Side chains at the interface of a minibinder and a duck lectin-domain protein

The target is a C-type lectin domain-containing protein from the mallard, Anas platyrhynchos, and the sequence used may be only one domain of it. Its binding site combines an exposed strand, the neighboring loops and the end of the chain.

Target sequence: KERKKERKKERKKERKKERKKERKKERKKERKRSKLEYEHWRELKCCPEGWRPFQESCYYFSDDQMPWDKSQQNCSRMGSQLVVINTKAEQDFLYKEIGRQMKYKQHNINIYIGLRAQEVGQWHWADQTPYNVTAAFWRRGEPSDDPNELCVVISYQKDVFRNWNDVPCRIPSYRICENAAETL

Starting binder, 72 residues: MRFKMFLPFPDSNTGRWPPLSREEARRAVRRIAARVKDDLESLEITETDDSIRAEYRLKSGRTFVFDTPFAR

The predicted pose of the binder on its target:
Amino acid sequence: KERKKERKKERKKERKKERKKERKKERKKERKRSKLEYEHWRELKCCPEGWRPFQESCYYFSDDQMPWDKSQQNCSRMGSQLVVINTKAEQDFLYKEIGRQMKYKQHNINIYIGLRAQEVGQWHWADQTPYNVTAAFWRRGEPSDDPNELCVVISYQKDVFRNWNDVPCRIPSYRICENAAETL
Amino acid sequence: MRFKMFLPFPDSNTGRWPPLSREEARRAVRRIAARVKDDLESLEITETDDSIRAEYRLKSGRTFVFDTPFAR
């Protein structure tokens, strides 16, 4: 008798939870449909095949390694530049995308970005965007005061989001190139 | 060189198309074709049970691709 009331109450709770889950699923499905039917096709953009799109940009993840100056030169030959990381969203995209790349499954992956210094502490982006320390994603304890480490890599490790490290510009590393996506 | 199309949704981090039904994907193919019609030289569509691919060749020689699997 008390068992019957308790079981009925438990079944009612479970039905309510199930209905909430179903409504949440339906709202998610509706939002996906709304995105496609939304009238912003004016924003239709493209990237070269093999480049990864994000927001207003296209990103190239290299298969080969070279020093920083050669890396920037190679990006330039493709009409692009070494990546400039201005936002947490961009850092998050790059972090996730690097983790997806099969060619980067080895340990201690270094990938050049477009940040460089002429002297210790004088960081400059390749596109002349002002360096902002509050929008930087340095690994804990970086950058160092070493005058021989004037170039910046993403030093990728699983589960380490803040992953920038200063290194000598002559070491060979992979690179990420960035270009603006073309609007159609 | 081939280019891949995307819509930069405000809240998306991927630039990938959402899962589309067969009819939604066909509609997207037509909408893209309408967008570039004045410059379009040819359009090649390959549709299977599981996916659709549209290749838009422009008069300039540029090629754009829309390629997506169907949602279930």

The binder's first strand forms backbone hydrogen bonds with target K45, C47 and E49, while its helix lies against target W41, R42 and L44. All structures and outcomes here are computed predictions, and none has been checked by experiment. Each trial makes substitutions in the binder and is compared with the reference, the best design so far.

Does predicted binding go down after the substitution F to D at position 9? Result: no, it goes up, and this variant becomes the reference. In this binder loop, phenylalanine rests against target H40, whereas aspartate forms a salt bridge with target K32. An acid plausibly suits this basic stretch of the target, although shedding the bulky ring may matter as much.

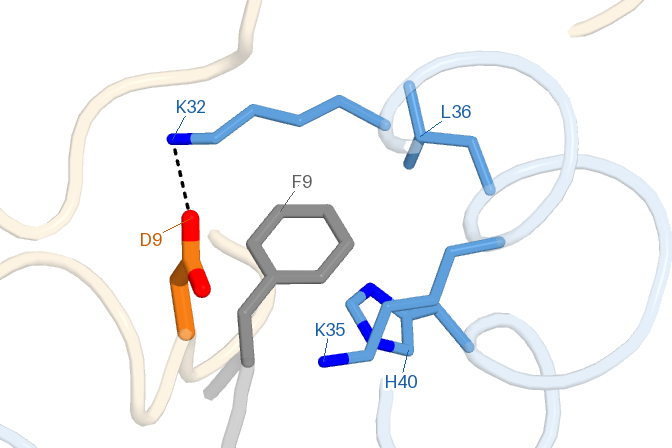
F to D at position 9, with the old side chain gray, the new one orange and target residues, including K32 and H40, blue. In every panel, a dashed line is a polar contact in that particular model; some don't hold up in repeat predictions, and the text doesn't count them.

Would M to E at position 5, with G to D at position 15, be a step backward? Result: yes, predicted binding worsens greatly, and the reference stays. Binder M5, in the first strand, sits against target L44 and L184, while loop residue G15 only grazes target P53. The variant cannot be placed reliably on the target. A charge between two leucines is the likely trouble, but the substitutions are not tested separately.

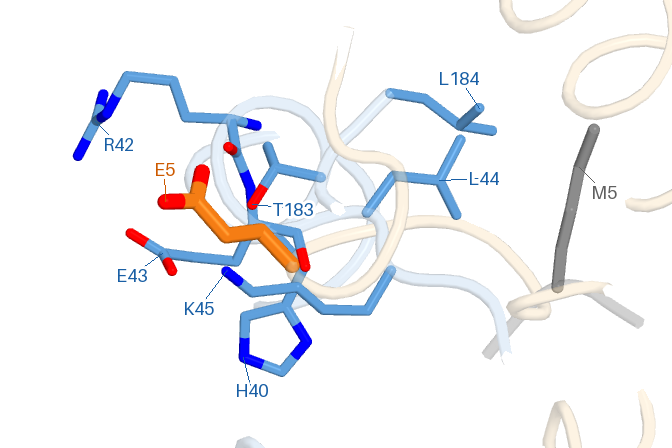
M to E at position 5, overlaid on the reference pose near target L44 and L184.

Should A to I at position 28 be considered a gain-of-binding variant? Result: no, the predicted effect is neutral, and alanine stays. Both side chains reach from the helix to target W41, and binder I32 loses its contact with target L44. The extra bulk appears to buy nothing.

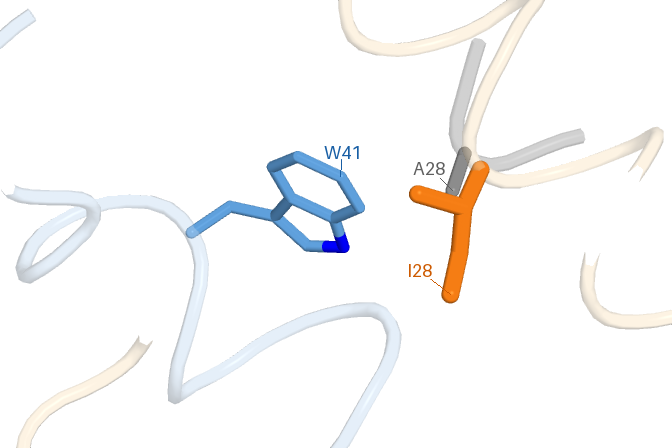
A to I at position 28, beside target W41.

What should we expect from L to F at position 7 together with D to V at position 9? Result: binding is likely comparable to the reference, which is retained. The new ring keeps leucine's contacts with target H40 and L44 and adds W41. Valine gives up the salt bridge to target K32 and only brushes Q55. These loop changes may offset each other, or that bridge may be dispensable.

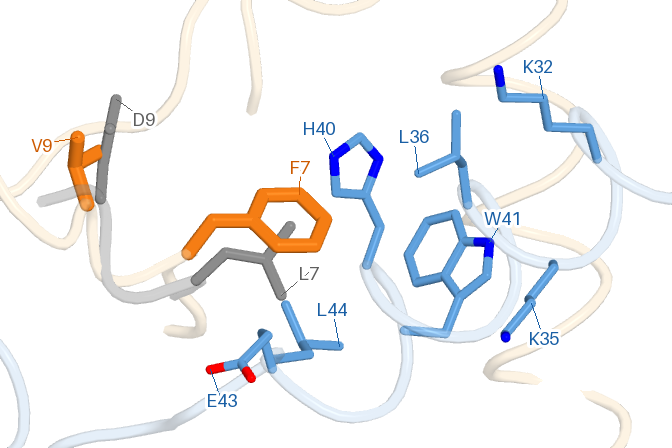
L to F at position 7 and D to V at position 9, near target K32, H40, W41 and L44.

How does P to M at position 18 look for binding? Result: unremarkable, with predicted binding unchanged, so proline stays. This loop position trades contact with target K32 for L36 and H40. A flexible, nonpolar methionine can suit those neighbors, but the exchange seems even.

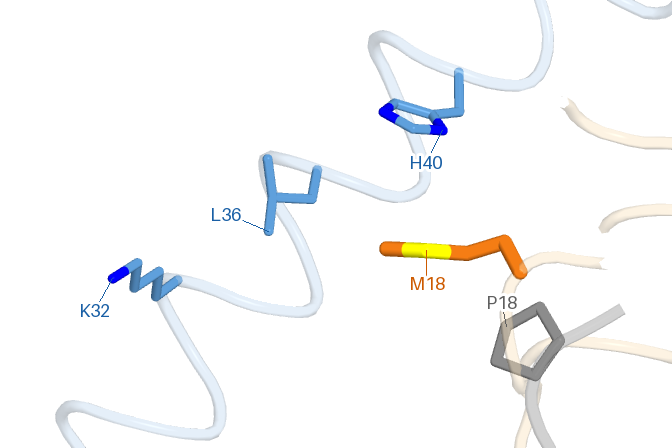
P to M at position 18, with target K32, L36 and H40.

What does R to D at position 16 do to the interaction? Result: it is predicted to tighten it, and the substitution is carried forward. The loop arginine has no stable partner in the reference, while aspartate lightly touches target R52. In the starting design, the arginine also lies near target R100, so reversing the charge probably fits a positive neighborhood better.

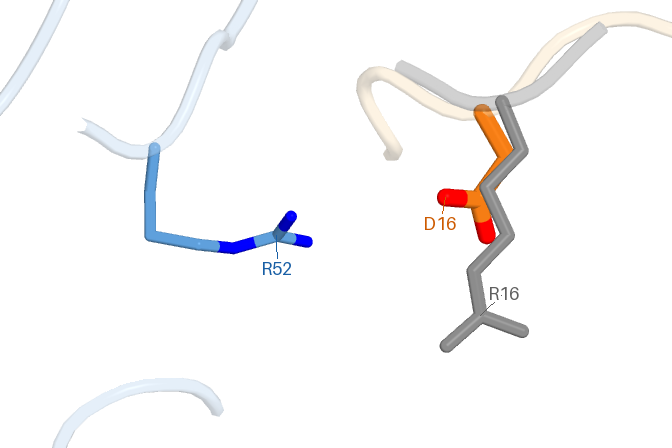
R to D at position 16, near target R52.

Does predicted binding fall with F to D at position 6 and N to L at position 13? Result: yes, steeply, and neither is kept. Binder F6 pairs its backbone with target K45 and lies against K45, C46, C47, P53 and A181. Binder N13, in the loop, merely skims target F54, D92 and F93. No dependable bound arrangement emerges for the variant. Losing the ring's broad packing is the likelier cause, though the leucine may contribute.

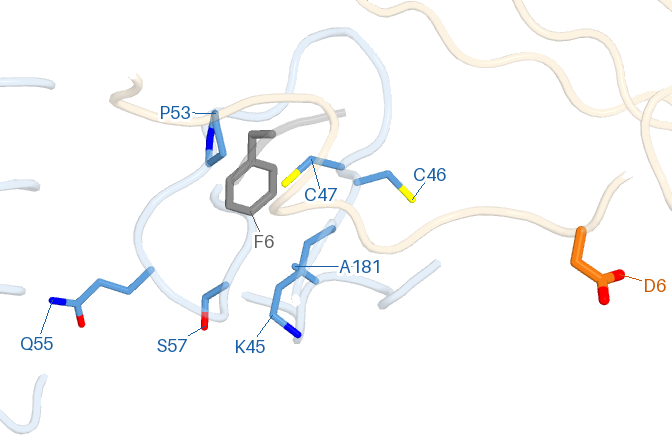
F to D at position 6, overlaid on the reference pose among target K45, C46, C47, P53 and A181.

Would F to I at position 3, with M to L at position 5, set this binder back? Result: yes, modelled binding worsens, and the reference stands. On the first strand, phenylalanine covers target C46, C47 and P48, whereas isoleucine reaches only C46. Leucine still meets target L44 and L184, and binder V36 gains contact with L184. Reduced coverage could explain the loss, as could leucine's branched shape.

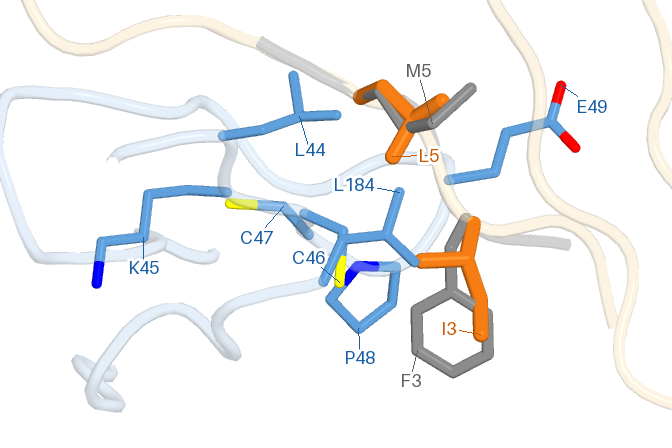
F to I at position 3 and M to L at position 5, with target L44, C46, P48 and L184.

Should P to Q at position 8, with R to W at position 35, count as a gain? Result: no, a large loss of binding is predicted, and both are dropped. The loop proline nestles against target E43, K45 and Q55, and the helix arginine donates hydrogen bonds to the backbone of target W41 and L184. The variant's placement is uncertain. Glutamine may slacken the loop, and tryptophan is unlikely to reproduce arginine's bonds, so either could be responsible.

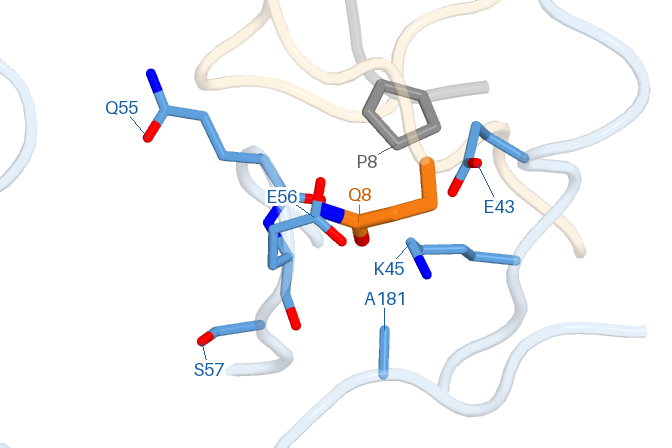
P to Q at position 8, overlaid on the reference pose near target E43, K45 and Q55.

What is the expected outcome of S to P at position 21? Result: binding is likely impaired relative to the reference, so the variant is set aside. Neither residue holds a lasting contact with the target. Elsewhere, binder L7 leaves target L44 for L36 and E43. Proline restricts the backbone, so it may reshape the loop unfavorably in this particular sequence.

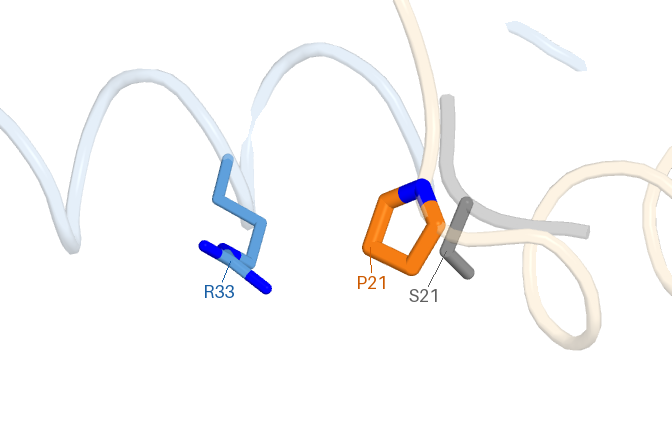
S to P at position 21, with target R33.

How do L to V at position 20 and I to F at position 32 look for binding? Result: promising, as predicted binding improves, and both enter the reference. Loop position 20 goes from no settled contact to a light touch on target R42. On the helix, isoleucine meets target W41, whereas phenylalanine lies against L44 and L184.

The whole binder also shifts. Its R2 gains a salt bridge with target E49, its L7 moves from target H40 to R42, its W17 moves from target W41 to P53, and its P8 leaves target E43. An aromatic ring plausibly suits the two leucines, but the gain belongs to the substitutions as a pair.

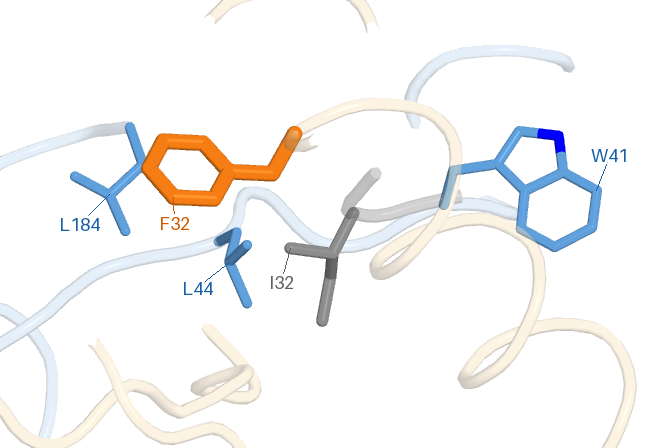
I to F at position 32, with target W41, L44 and L184.

What do F to Y at position 3 and D to G at position 9 do to the interaction? Result: nothing notable; it is predicted to hold, and the reference is unchanged. Tyrosine preserves the ring's coverage of target C46, C47 and P48. Binder D9 now only grazes target R42, and glycine skims W41 and R42, so there is apparently little to lose there in this pose.

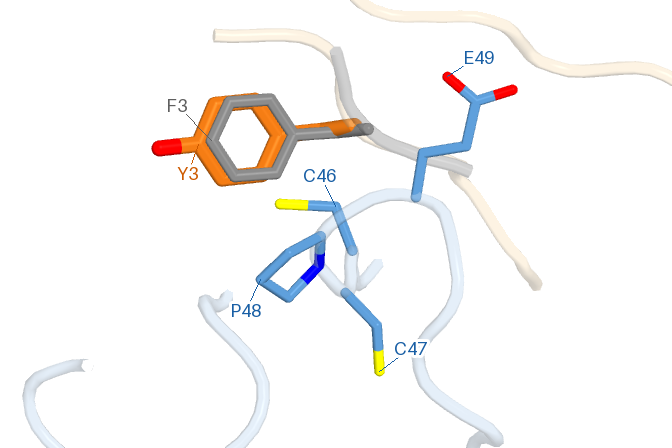
F to Y at position 3, against target C46, C47 and P48.

Does predicted binding drop after L to M at position 7 and F to V at position 64? Result: yes, sharply, and neither is retained. Methionine keeps the loop against target R42 and L44 and adds E43, but the backbone hydrogen bond to R42 disappears. In the binder's fourth strand, phenylalanine reaches target C46 and L184, while the shorter valine has no stable contact.

Binder F32, R35 and R62 also lose their respective links to target L44, L184 and E182. New contacts from binder P8 and P10 to target W41, and from binder D16 to target R100, do not compensate. The missing ring may undermine this hydrophobic patch, though its effect is not isolated.

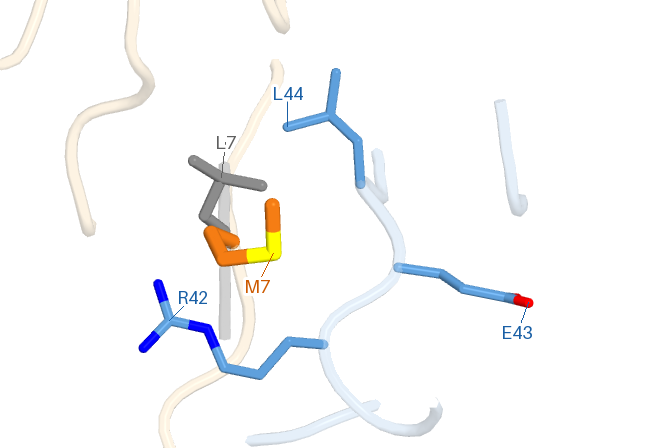
L to M at position 7, beside target R42, E43 and L44.

Would M to L at position 5, with P to D at position 18, be a step backward? Result: yes, computed binding worsens, and the reference stays. Leucine keeps target L44 but exchanges L184 for C46, and aspartate loses proline's faint touch on target R42. The loop rearranges, with binder P8 reaching target E56, binder P10 reaching target Y38 and Q55, and binder W17 leaving target P53. Leucine at position 5 again accompanies a loss, suggesting that unbranched methionine fits better.

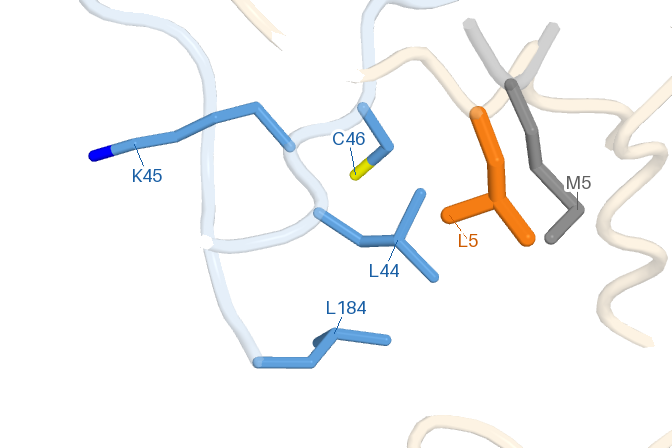
M to L at position 5, among target L44, C46 and L184.

Should M to Y at position 1, with M to V at position 5, be considered a gain-of-binding variant? Result: no, it is predicted to lose binding heavily and is discarded. At the strand's start, tyrosine loses methionine's marginal contact with target P48. Valine still meets target L44 and L184, but binder W17 leaves target P53 and binder F66 leaves target L44. Valine may fill the space poorly, though the contacts do not fully explain so large a loss.

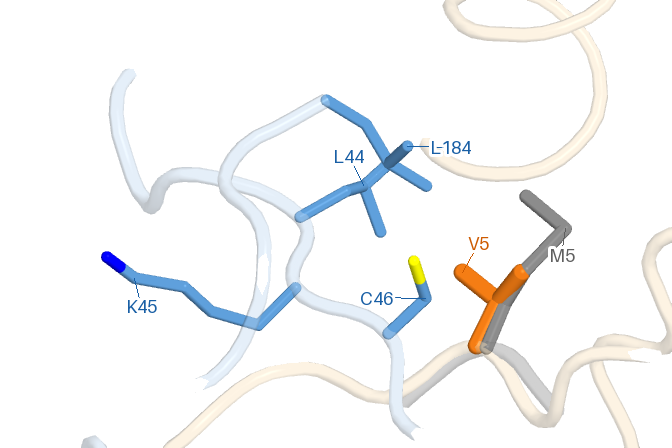
M to V at position 5, with target L44 and L184.

What should we expect from W to P at position 17 together with S to P at position 21? Result: binding is likely improved, and this variant becomes the reference. Contact between position 17 and target P53 becomes slight, and position 21 now brushes target R42. Binder P8 gains a backbone hydrogen bond to target R42, and binder A28 takes over from F32 against target L44. The prolines may favor a useful loop shape. Since proline at position 21 fares worse alone in an earlier reference, its effect seems to depend on its surroundings.

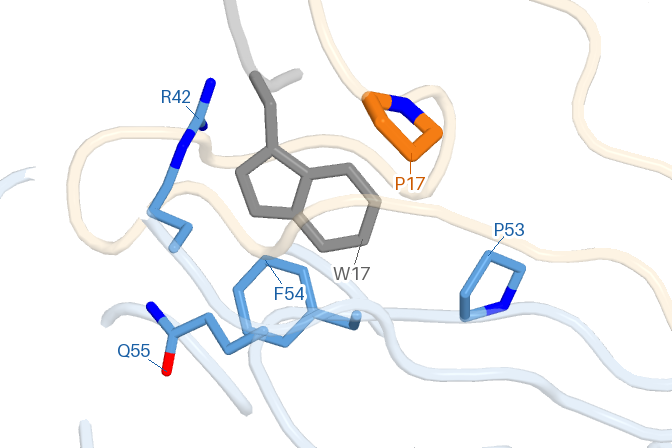
W to P at position 17, near target R42 and P53.

How does R to K at position 62 look for binding? Result: unremarkable, with modelled binding about level, and arginine stays. Lysine keeps the positive charge on the fourth strand but loses the salt bridge to target E182, while binder F32 regains target L44. That bridge may contribute little, or the recovered packing may balance its loss.

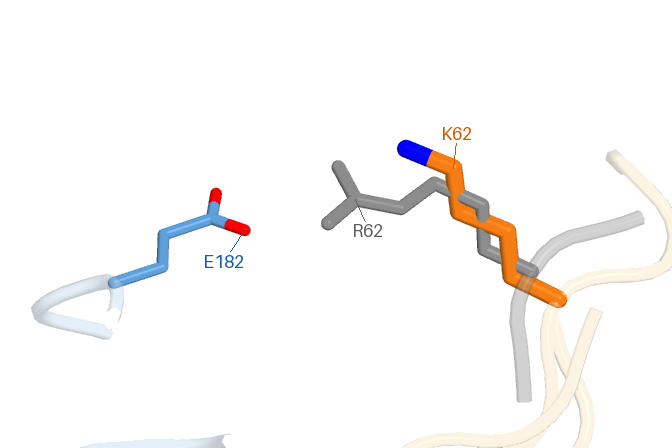
R to K at position 62, with target E182.

The best design overall carries F to D at position 9, R to D at 16, W to P at 17, L to V at 20, S to P at 21 and I to F at 32. It is predicted to bind far better than the start, and its interface is modelled with confidence.

Final sequence: MRFKMFLPDPDSNTGDPPPVPREEARRAVRRFAARVKDDLESLEITETDDSIRAEYRLKSGRTFVFDTPFAR

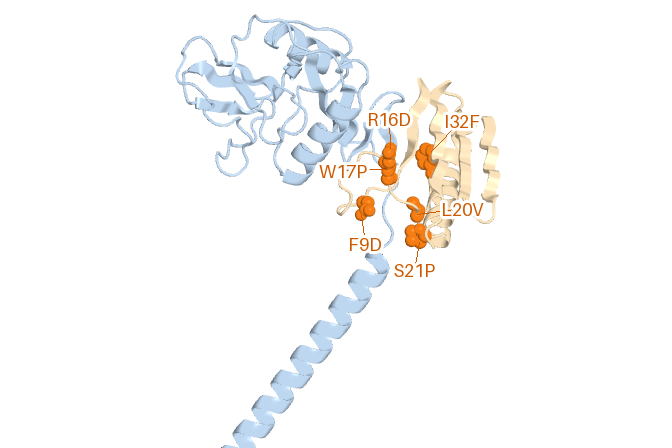
The final complex, with the target pale blue, the binder pale orange and side chains that differ from the start as orange spheres.

What, then, does this target want from a binder? The predictions favor a strand paired with the backbone of target K45, C47 and E49, carrying an aromatic ring at position 3, methionine at 5 and phenylalanine at 6. They favor large hydrophobic side chains around target L44, C46 and L184, supplied also by binder F32, F64 and F66, with binder R35 bonding to the backbone of target L184. In the loop, they favor proline at position 8, prolines at 17 and 21 together, and an acid at 16, which ends in a salt bridge with target R52. Position 9 does better with aspartate than phenylalanine but appears tolerant of other small residues.

The predictions argue against acids at positions 5 and 6, branched replacements for methionine at 5, smaller side chains at 3 and 64, and replacing binder P8 and R35 together. Each of those warnings comes from paired substitutions, so the blame on any single position remains an inference.